A binder for this site on a Bet v1-like protein from Massarineae has to cover a chemically mixed surface. An exposed tryptophan and a methionine lie on loops among aspartates, arginines and amides, so burying the nonpolar side chains risks stripping water from their polar neighbours. The binder is a nanobody of 121 residues. All structures here are models of the target with its binder, and all binding outcomes are predicted from them, not measured.

The target sequence is: MVELHPIQDPSTADWSRPITYADYNKLLKGFMPQDMDDRWVCVADTPDAEGKAVVHVARSWTGNEQMSFTIEAGNPNETERNDWGKITSITWRSEEPGEGQIPKEKAQERAVNFCRHLMGCKMENA

The starting nanobody is: QVQLQESGGGVVGPGGSLRLACAFSGRISNIKVMAWFRQTPGEERDFVAAIRMSDSGTSYGDFVEGRFTITRDNAKNTVNLQMNFLKPEDTADYYCAASENFFGVSPDTYWGQGTQVTVSS

Computed backbone of the complex, before any changes:
Amino acid sequence: MVELHPIQDPSTADWSRPITYADYNKLLKGFMPQDMDDRWVCVADTPDAEGKAVVHVARSWTGNEQMSFTIEAGNPNETERNDWGKITSITWRSEEPGEGQIPKEKAQERAVNFCRHLMGCKMENA
Amino acid sequence: QVQLQESGGGVVGPGGSLRLACAFSGRISNIKVMAWFRQTPGEERDFVAAIRMSDSGTSYGDFVEGRFTITRDNAKNTVNLQMNFLKPEDTADYYCAASENFFGVSPDTYWGQGTQVTVSS
């Protein structure tokens, strides 16, 4: 069981980023740390009937959520399309010590990096 | 149920040293990792060091830069943090943590009350 604590100083923005069927499923799988050097955890909510889910990114140990983003499934009969699903929203900690206000574009870049490096997504769509 | 008690905090000048201790008790047989975190007011707890209970393997936060050493004493059920070459930015509350898993996620993680370290410039 994973307990998360709400994002501090949250900002939310719309995002329209296509993702493949393969990446959507990798995001649903998330990322659980495997040893003490893994300092992040990624957990997706159970998708609703329409395939919409929120993916949460938190620090391991503390459970402090730093970011979340909403994914939406595409047509289940058209899984070969490169633009099958999409990311539609991002929420992030908008102010961090020593960095000031964090703009949406930086948060999106960080989200893509989490998808690639923690969850194994390709994230080749732009 | 696991109890953690930190000790060894205090005030020291720049370049000085302190040794923190964390005594752990209770149902400790399931603990896989012990760790130290630190926190300044208004900020989130920051990872300092961890030690794996099975083989004493260690991991450190980047800011440690070789200045701190985590060790364990099985006879005393303590985990210690030796802090050398202390800097003013090391000023924080230091917390001991214990986890029944390798990744520290609640509810399998326990926290102590903290011990204050102040490095005066």

Residues are numbered sequentially along each chain, without an antibody numbering scheme. In the starting model, binder residues from CDR1, CDR3 and the framework surround target W61, while CDR2 lies against target M36. The tip of CDR3 meets the target loop from M32 to D35, and framework E44 forms a salt bridge with target R93. Each step edits the baseline, meaning the best design so far, and is compared with it.

The first step, F102→A, truncates a CDR3 ring that rests on target Q34 and D35. Predicted binding is stronger, and the edit enters the baseline. A102 only grazes target M36, but binder F103 leaves target M32 and takes over Q34 and D35, and the backbone of binder G104 gains a hydrogen bond to target S60. The benefit may come from this resettling of the loop, since the alanine itself offers little contact.

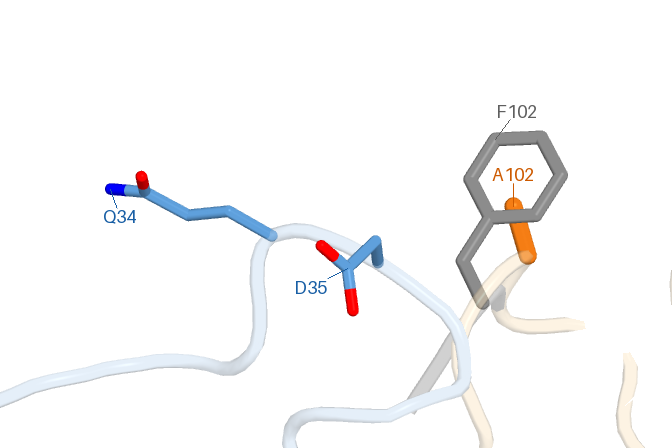
F102→A beside target Q34 and D35, with the old side chain in gray, the new one in orange and target residues in blue. These views use one predicted model apiece and draw its polar contacts as dashes; the text counts only contacts that most of the models share.

In CDR2, R52→L replaces an arginine that lies against target M36. The modelled interaction gets much weaker. Leucine still touches the methionine, so the contacts do not explain the loss. Arginine's reach or its charge, near the target's aspartates, may matter.

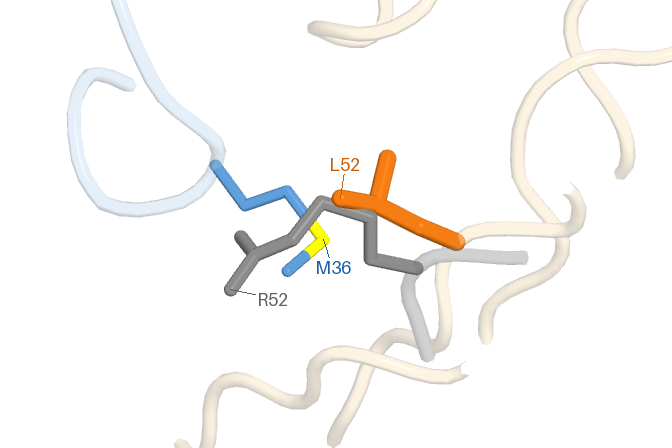
R52→L next to target M36.

The next step pairs A35→L in CDR1 with S59→G in CDR2. The alanine contacts target W61, and the serine touches target M36 and hydrogen-bonds to D37. This pair underperforms badly in silico. L35 stays on W61, whereas G59 loses the hydrogen bond and hardly reaches M36, and the framework contacts rearrange. Crowding at the tryptophan and loss of the hydroxyl are both plausible causes, and the step cannot separate them.

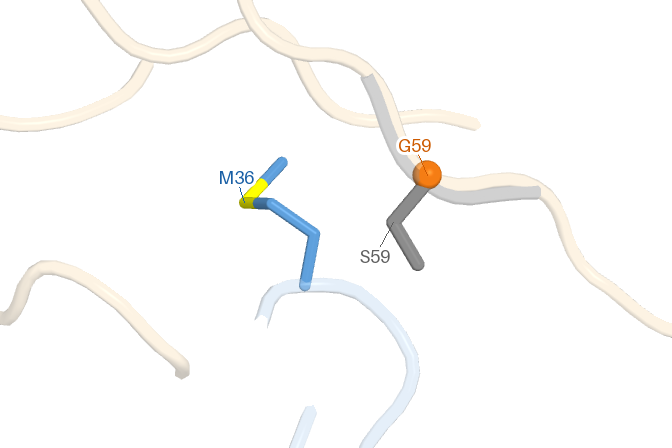
S59→G near target M36, with the old binder superposed on the new pose.

V105→A shortens a CDR3 side chain that sits against target V2 and P33. The edit is expected to reduce affinity. Alanine makes only glancing contact with target V2, S60 and W61, and binder T109 loses its hydrogen bond to the W61 backbone. The valine's methyl groups probably fill a nonpolar space that alanine leaves open.

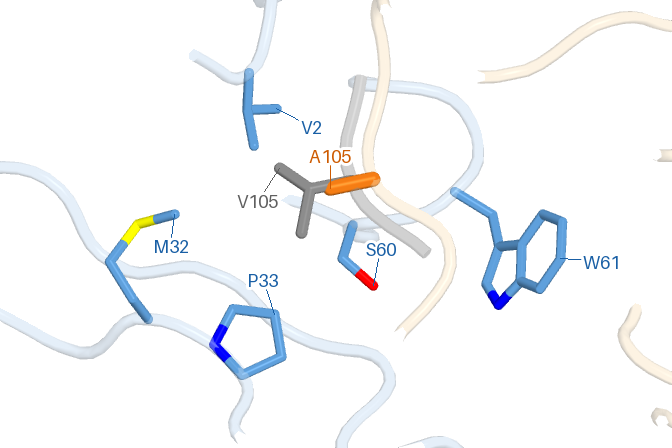
V105→A among target V2, M32, P33, S60 and W61.

T58→D puts a carboxylate at a CDR2 position that only brushes target M36. Predicted binding is weaker. The aspartate is just as peripheral, and again the bond from binder T109 to the target W61 backbone disappears. Repulsion from target D35 and D37 is possible, although no direct contact shows it.

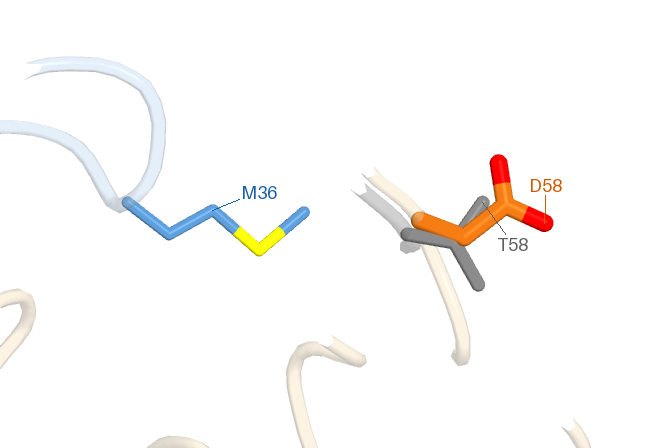
T58→D near target M36.

M34→N and S106→P are made together. Binder M34, in CDR1, has no steady contact with the target, whereas S106, in CDR3, touches target T62 and hydrogen-bonds to the backbones of E3 and S60. The modelled interaction becomes far weaker. N34 makes no steady contact either, and P106 lies against target S60, W61 and G63 without the serine's hydrogen bonds. Those from binder G104 and T109 also vanish. Proline lacks both a hydroxyl and an amide hydrogen, which could undo this network, but asparagine at a normally buried position could also disturb the nanobody's core.

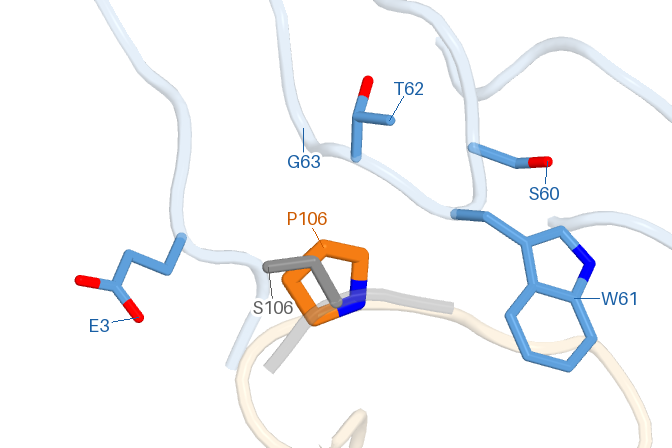
S106→P with target E3, S60, W61, T62 and G63.

R52→M exchanges the arginine on target M36 for a flexible, uncharged chain. The variant underperforms in silico, though less severely than the leucine. M52 also contacts M36, so touching that residue is evidently not enough. An unbranched chain may imitate the stem of arginine better than leucine does, while still lacking its charged end.

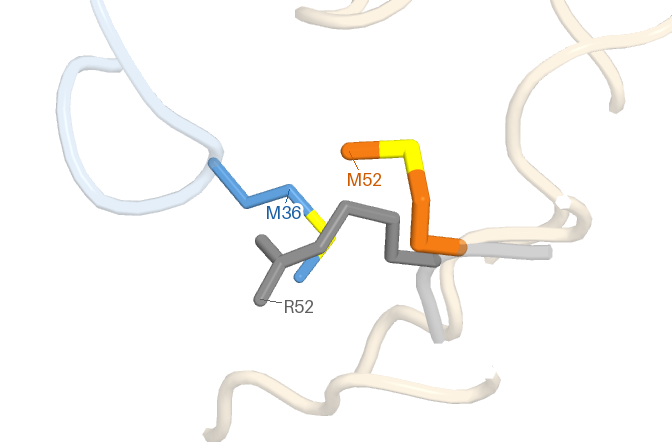
R52→M alongside target M36.

G57→K adds a side chain where CDR2 makes only faint contact with target M36. It is expected to enhance affinity and is carried forward. The lysine lays its hydrocarbon stem on M36 and forms a salt bridge with target D35, a likely source of the gain because it suits both the nonpolar and the acidic side of this loop. The framework also shifts: binder F37 meets target T62, F47 meets W61, and the R45 backbone bonds to N64, while binder A35 leaves W61.

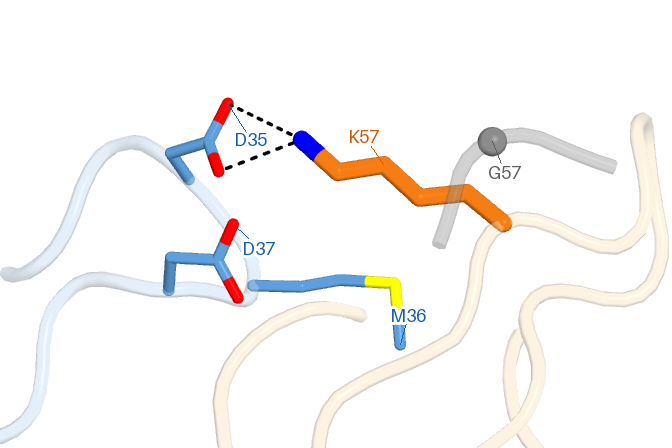
G57→K with target D35, M36 and D37.

F103→E replaces the CDR3 ring that now spans target P33, Q34, D35 and M36. The modelled interaction weakens. Glutamate keeps to P33, Q34 and D35 but loses M36, and some of the newly gained framework contacts go too. A carboxylate is probably a poor substitute for a broad nonpolar face, especially beside an aspartate.

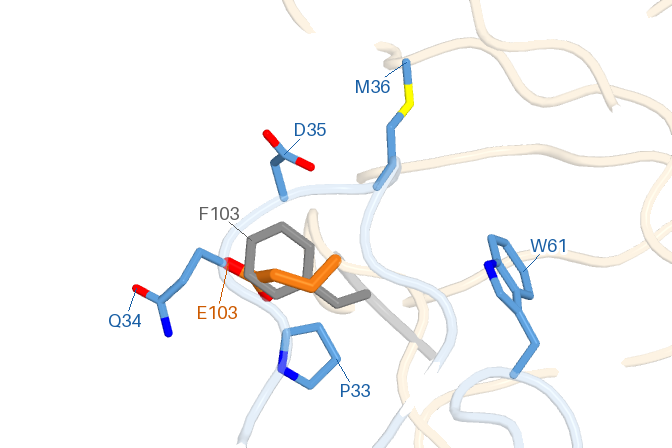
F103→E among target P33, Q34, D35, M36 and W61.

K57→L substitutes the lysine that pairs with target D35 and rests on M36. Here predicted binding is weaker. Leucine has no salt bridge and scarcely reaches the methionine, and the framework contacts that arrived with the lysine are lost. Nonpolar character alone seems insufficient without length and charge.

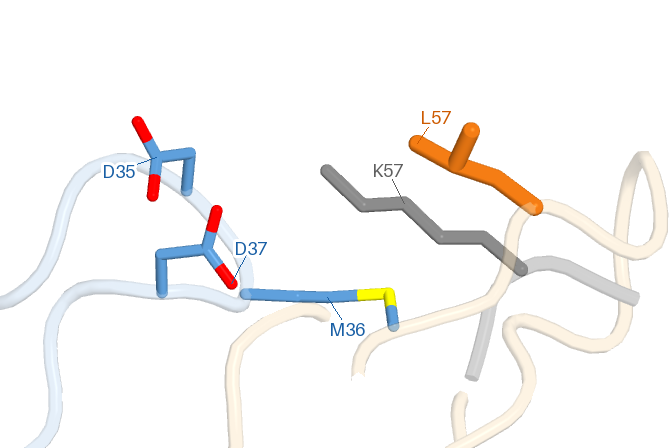
K57→L near target D35, M36 and D37.

In CDR3, G104→D alters a glycine that lightly touches target S60 and W61. The edit is expected to reduce affinity sharply. Modelling gives no reliable placement of this binder, so there are no new contacts to interpret. The loop may need glycine's conformational freedom, or may have no room for a charged side chain.

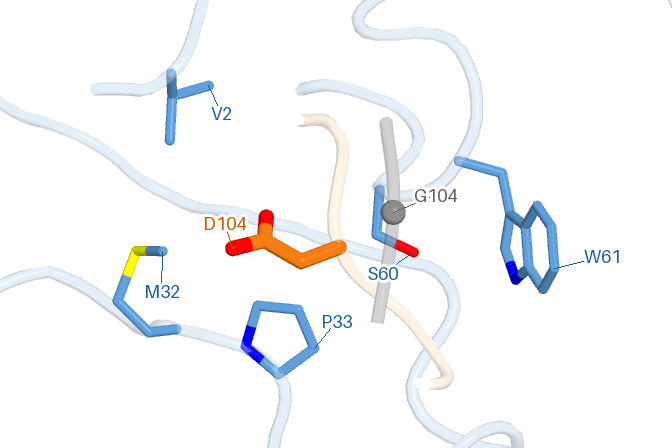
G104→D in the vicinity of target V2, M32, P33, S60 and W61.

F103→L puts an aliphatic residue in place of the ring covering target P33 to M36. It underperforms the baseline in silico. Like glutamate, leucine retains P33, Q34 and D35 and gives up M36. Charge is therefore unlikely to be the whole problem at this position, and the ring's size or shape probably counts.

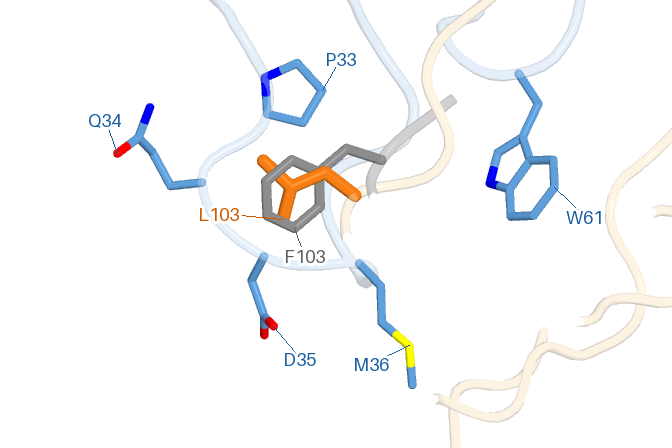
F103→L with target P33, Q34, D35, M36 and W61.

F103→M offers a more flexible chain to the same stretch, target P33 to M36. Predicted binding is again weaker. Methionine also misses M36 while keeping the rest, and binder F37 and R45 lose target T62 and N64, as in the other variants here. The shared pattern suggests that a flat ring spans this loop in a way these chains cannot.

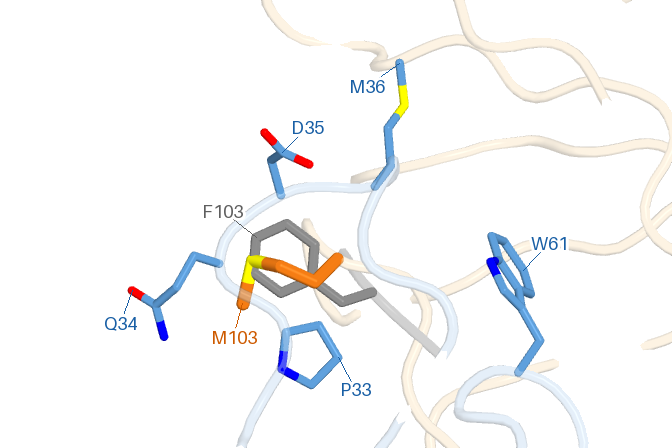
F103→M with target P33, Q34, D35, M36 and W61.

S59→Y enlarges a CDR2 serine that, in the current baseline, touches target M36 and hydrogen-bonds to its backbone and to D37 and R39. The modelled interaction gets markedly weaker. Tyrosine contacts M36 and W61 and still bonds to D37, but the serine's other hydrogen bonds are gone. Binder K57 also loses target D35 and M36, and the backbone of binder Y60 releases target R39. The ring appears too large, prising its neighbours away from their partners.

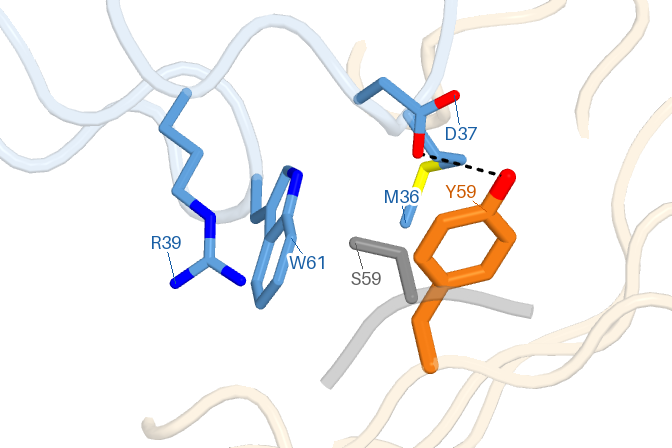
S59→Y among target M36, D37, R39 and W61.

K57→Y trades the lysine on target D35 and M36 for a polar aromatic residue. This is expected to reduce affinity. Tyrosine keeps contact with M36 and adds a hydrogen bond to target D37, but cannot form the salt bridge. Taken with the leucine result, this points to the positive charge as an important part of what lysine supplies.

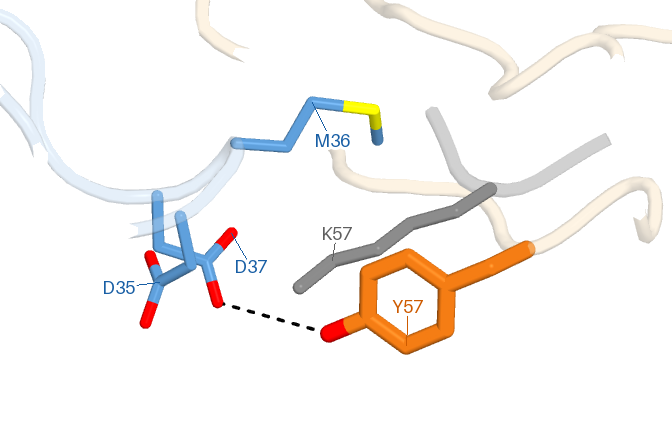
K57→Y beside target D35, M36 and D37.

A102→W places a large ring where the CDR3 alanine just skims target M36 and W61. Predicted binding is about the same, and the baseline keeps alanine. Tryptophan takes target Q34 and D35 from binder F103, which returns to target M32, so contacts are largely exchanged between neighbours. Because this resembles the starting arrangement yet carries no evident penalty, removal of bulk cannot by itself explain the earlier gain from alanine.

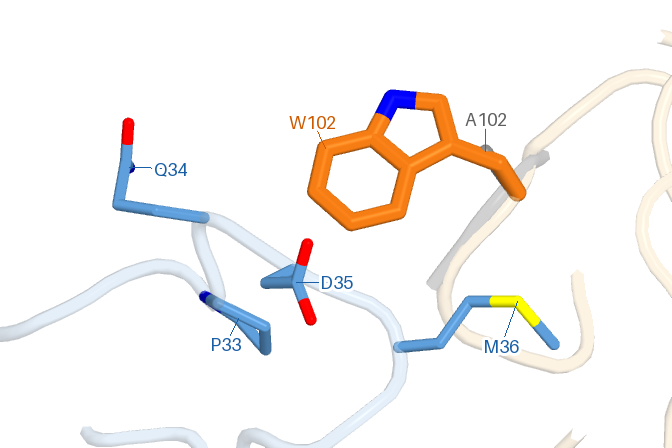
A102→W with target P33, Q34, D35 and M36.

R52→V and K57→F together replace the CDR2 residues that flank target M36, including the partner of target D35. The variant underperforms by a wide margin in silico, and its position on the target cannot be modelled with confidence. Neither edit can be singled out, but the result agrees with the losses seen when either position was made neutral alone.

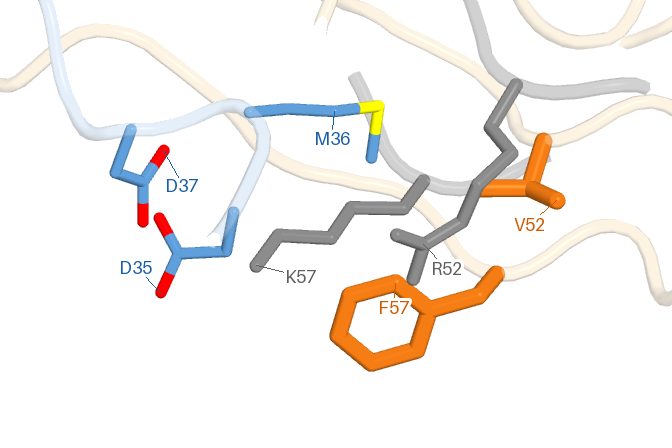
R52→V and K57→F near target D35, M36 and D37.

S59→T is combined with P107→K. The serine touches target M36 and bonds to its backbone, D37 and R39, while the CDR3 proline barely meets target M1 and E3. The modelled interaction gets stronger, and both edits join the baseline. T59 keeps the hydrogen bonds to D37 and R39 and the contact with M36, loses the backbone bond, and now reaches target W61. K107 only grazes target E3, with no salt bridge. Threonine may add packing without the crowding of tyrosine, and lysine may benefit from the nearby acid, but neither edit is tested alone.

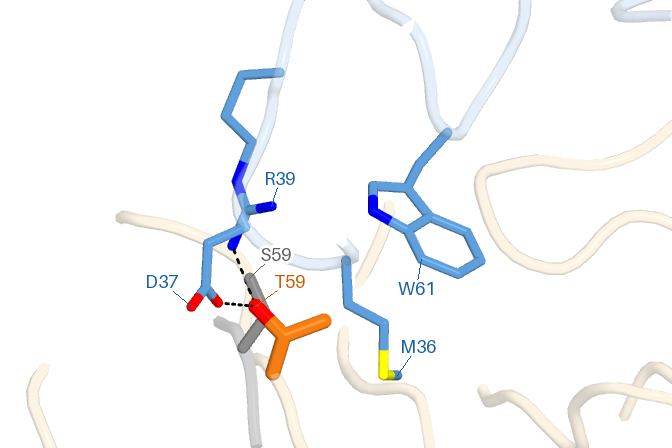
S59→T with target M36, D37, R39 and W61.

This design is the best overall, carrying G57→K, S59→T, F102→A and P107→K. Its predicted binding is far stronger than that of the starting nanobody, and its interface is modelled with confidence.

Its sequence is: QVQLQESGGGVVGPGGSLRLACAFSGRISNIKVMAWFRQTPGEERDFVAAIRMSDSKTTYGDFVEGRFTITRDNAKNTVNLQMNFLKPEDTADYYCAASENAFGVSKDTYWGQGTQVTVSS

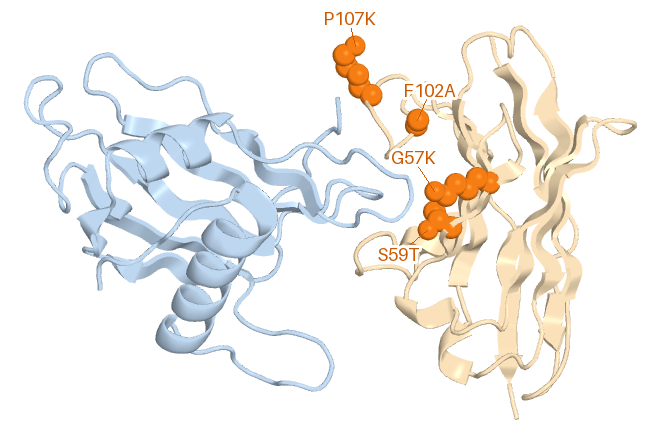
The final complex, with the target in pale blue, the binder in pale orange and side chains that differ from the start as orange spheres.

The predictions favor a binder that encloses the target's exposed nonpolar residues while pairing with the charges around them. Target W61 is covered by binder V33, F37, F47, A50 and T59, and target M36 by binder R52, K57, T59 and F103. At the margins, binder E44 and D62 form salt bridges with target R93 and R59, although these framework positions are never varied. In CDR2, the preferred side chains are long and basic at 52 and 57, the latter reaching target D35, and small and hydroxyl-bearing at 59, facing target D37 and R39. In CDR3, the models prefer phenylalanine at 103, glycine at 104 and valine over alanine at 105, while 102 accepts either alanine or tryptophan. They disfavor acidic residues at 58, 103 and 104, neutral replacements at 52 and 57, and a bulky ring at 59. Proline at 106 is also suspect, though it appears only alongside another edit.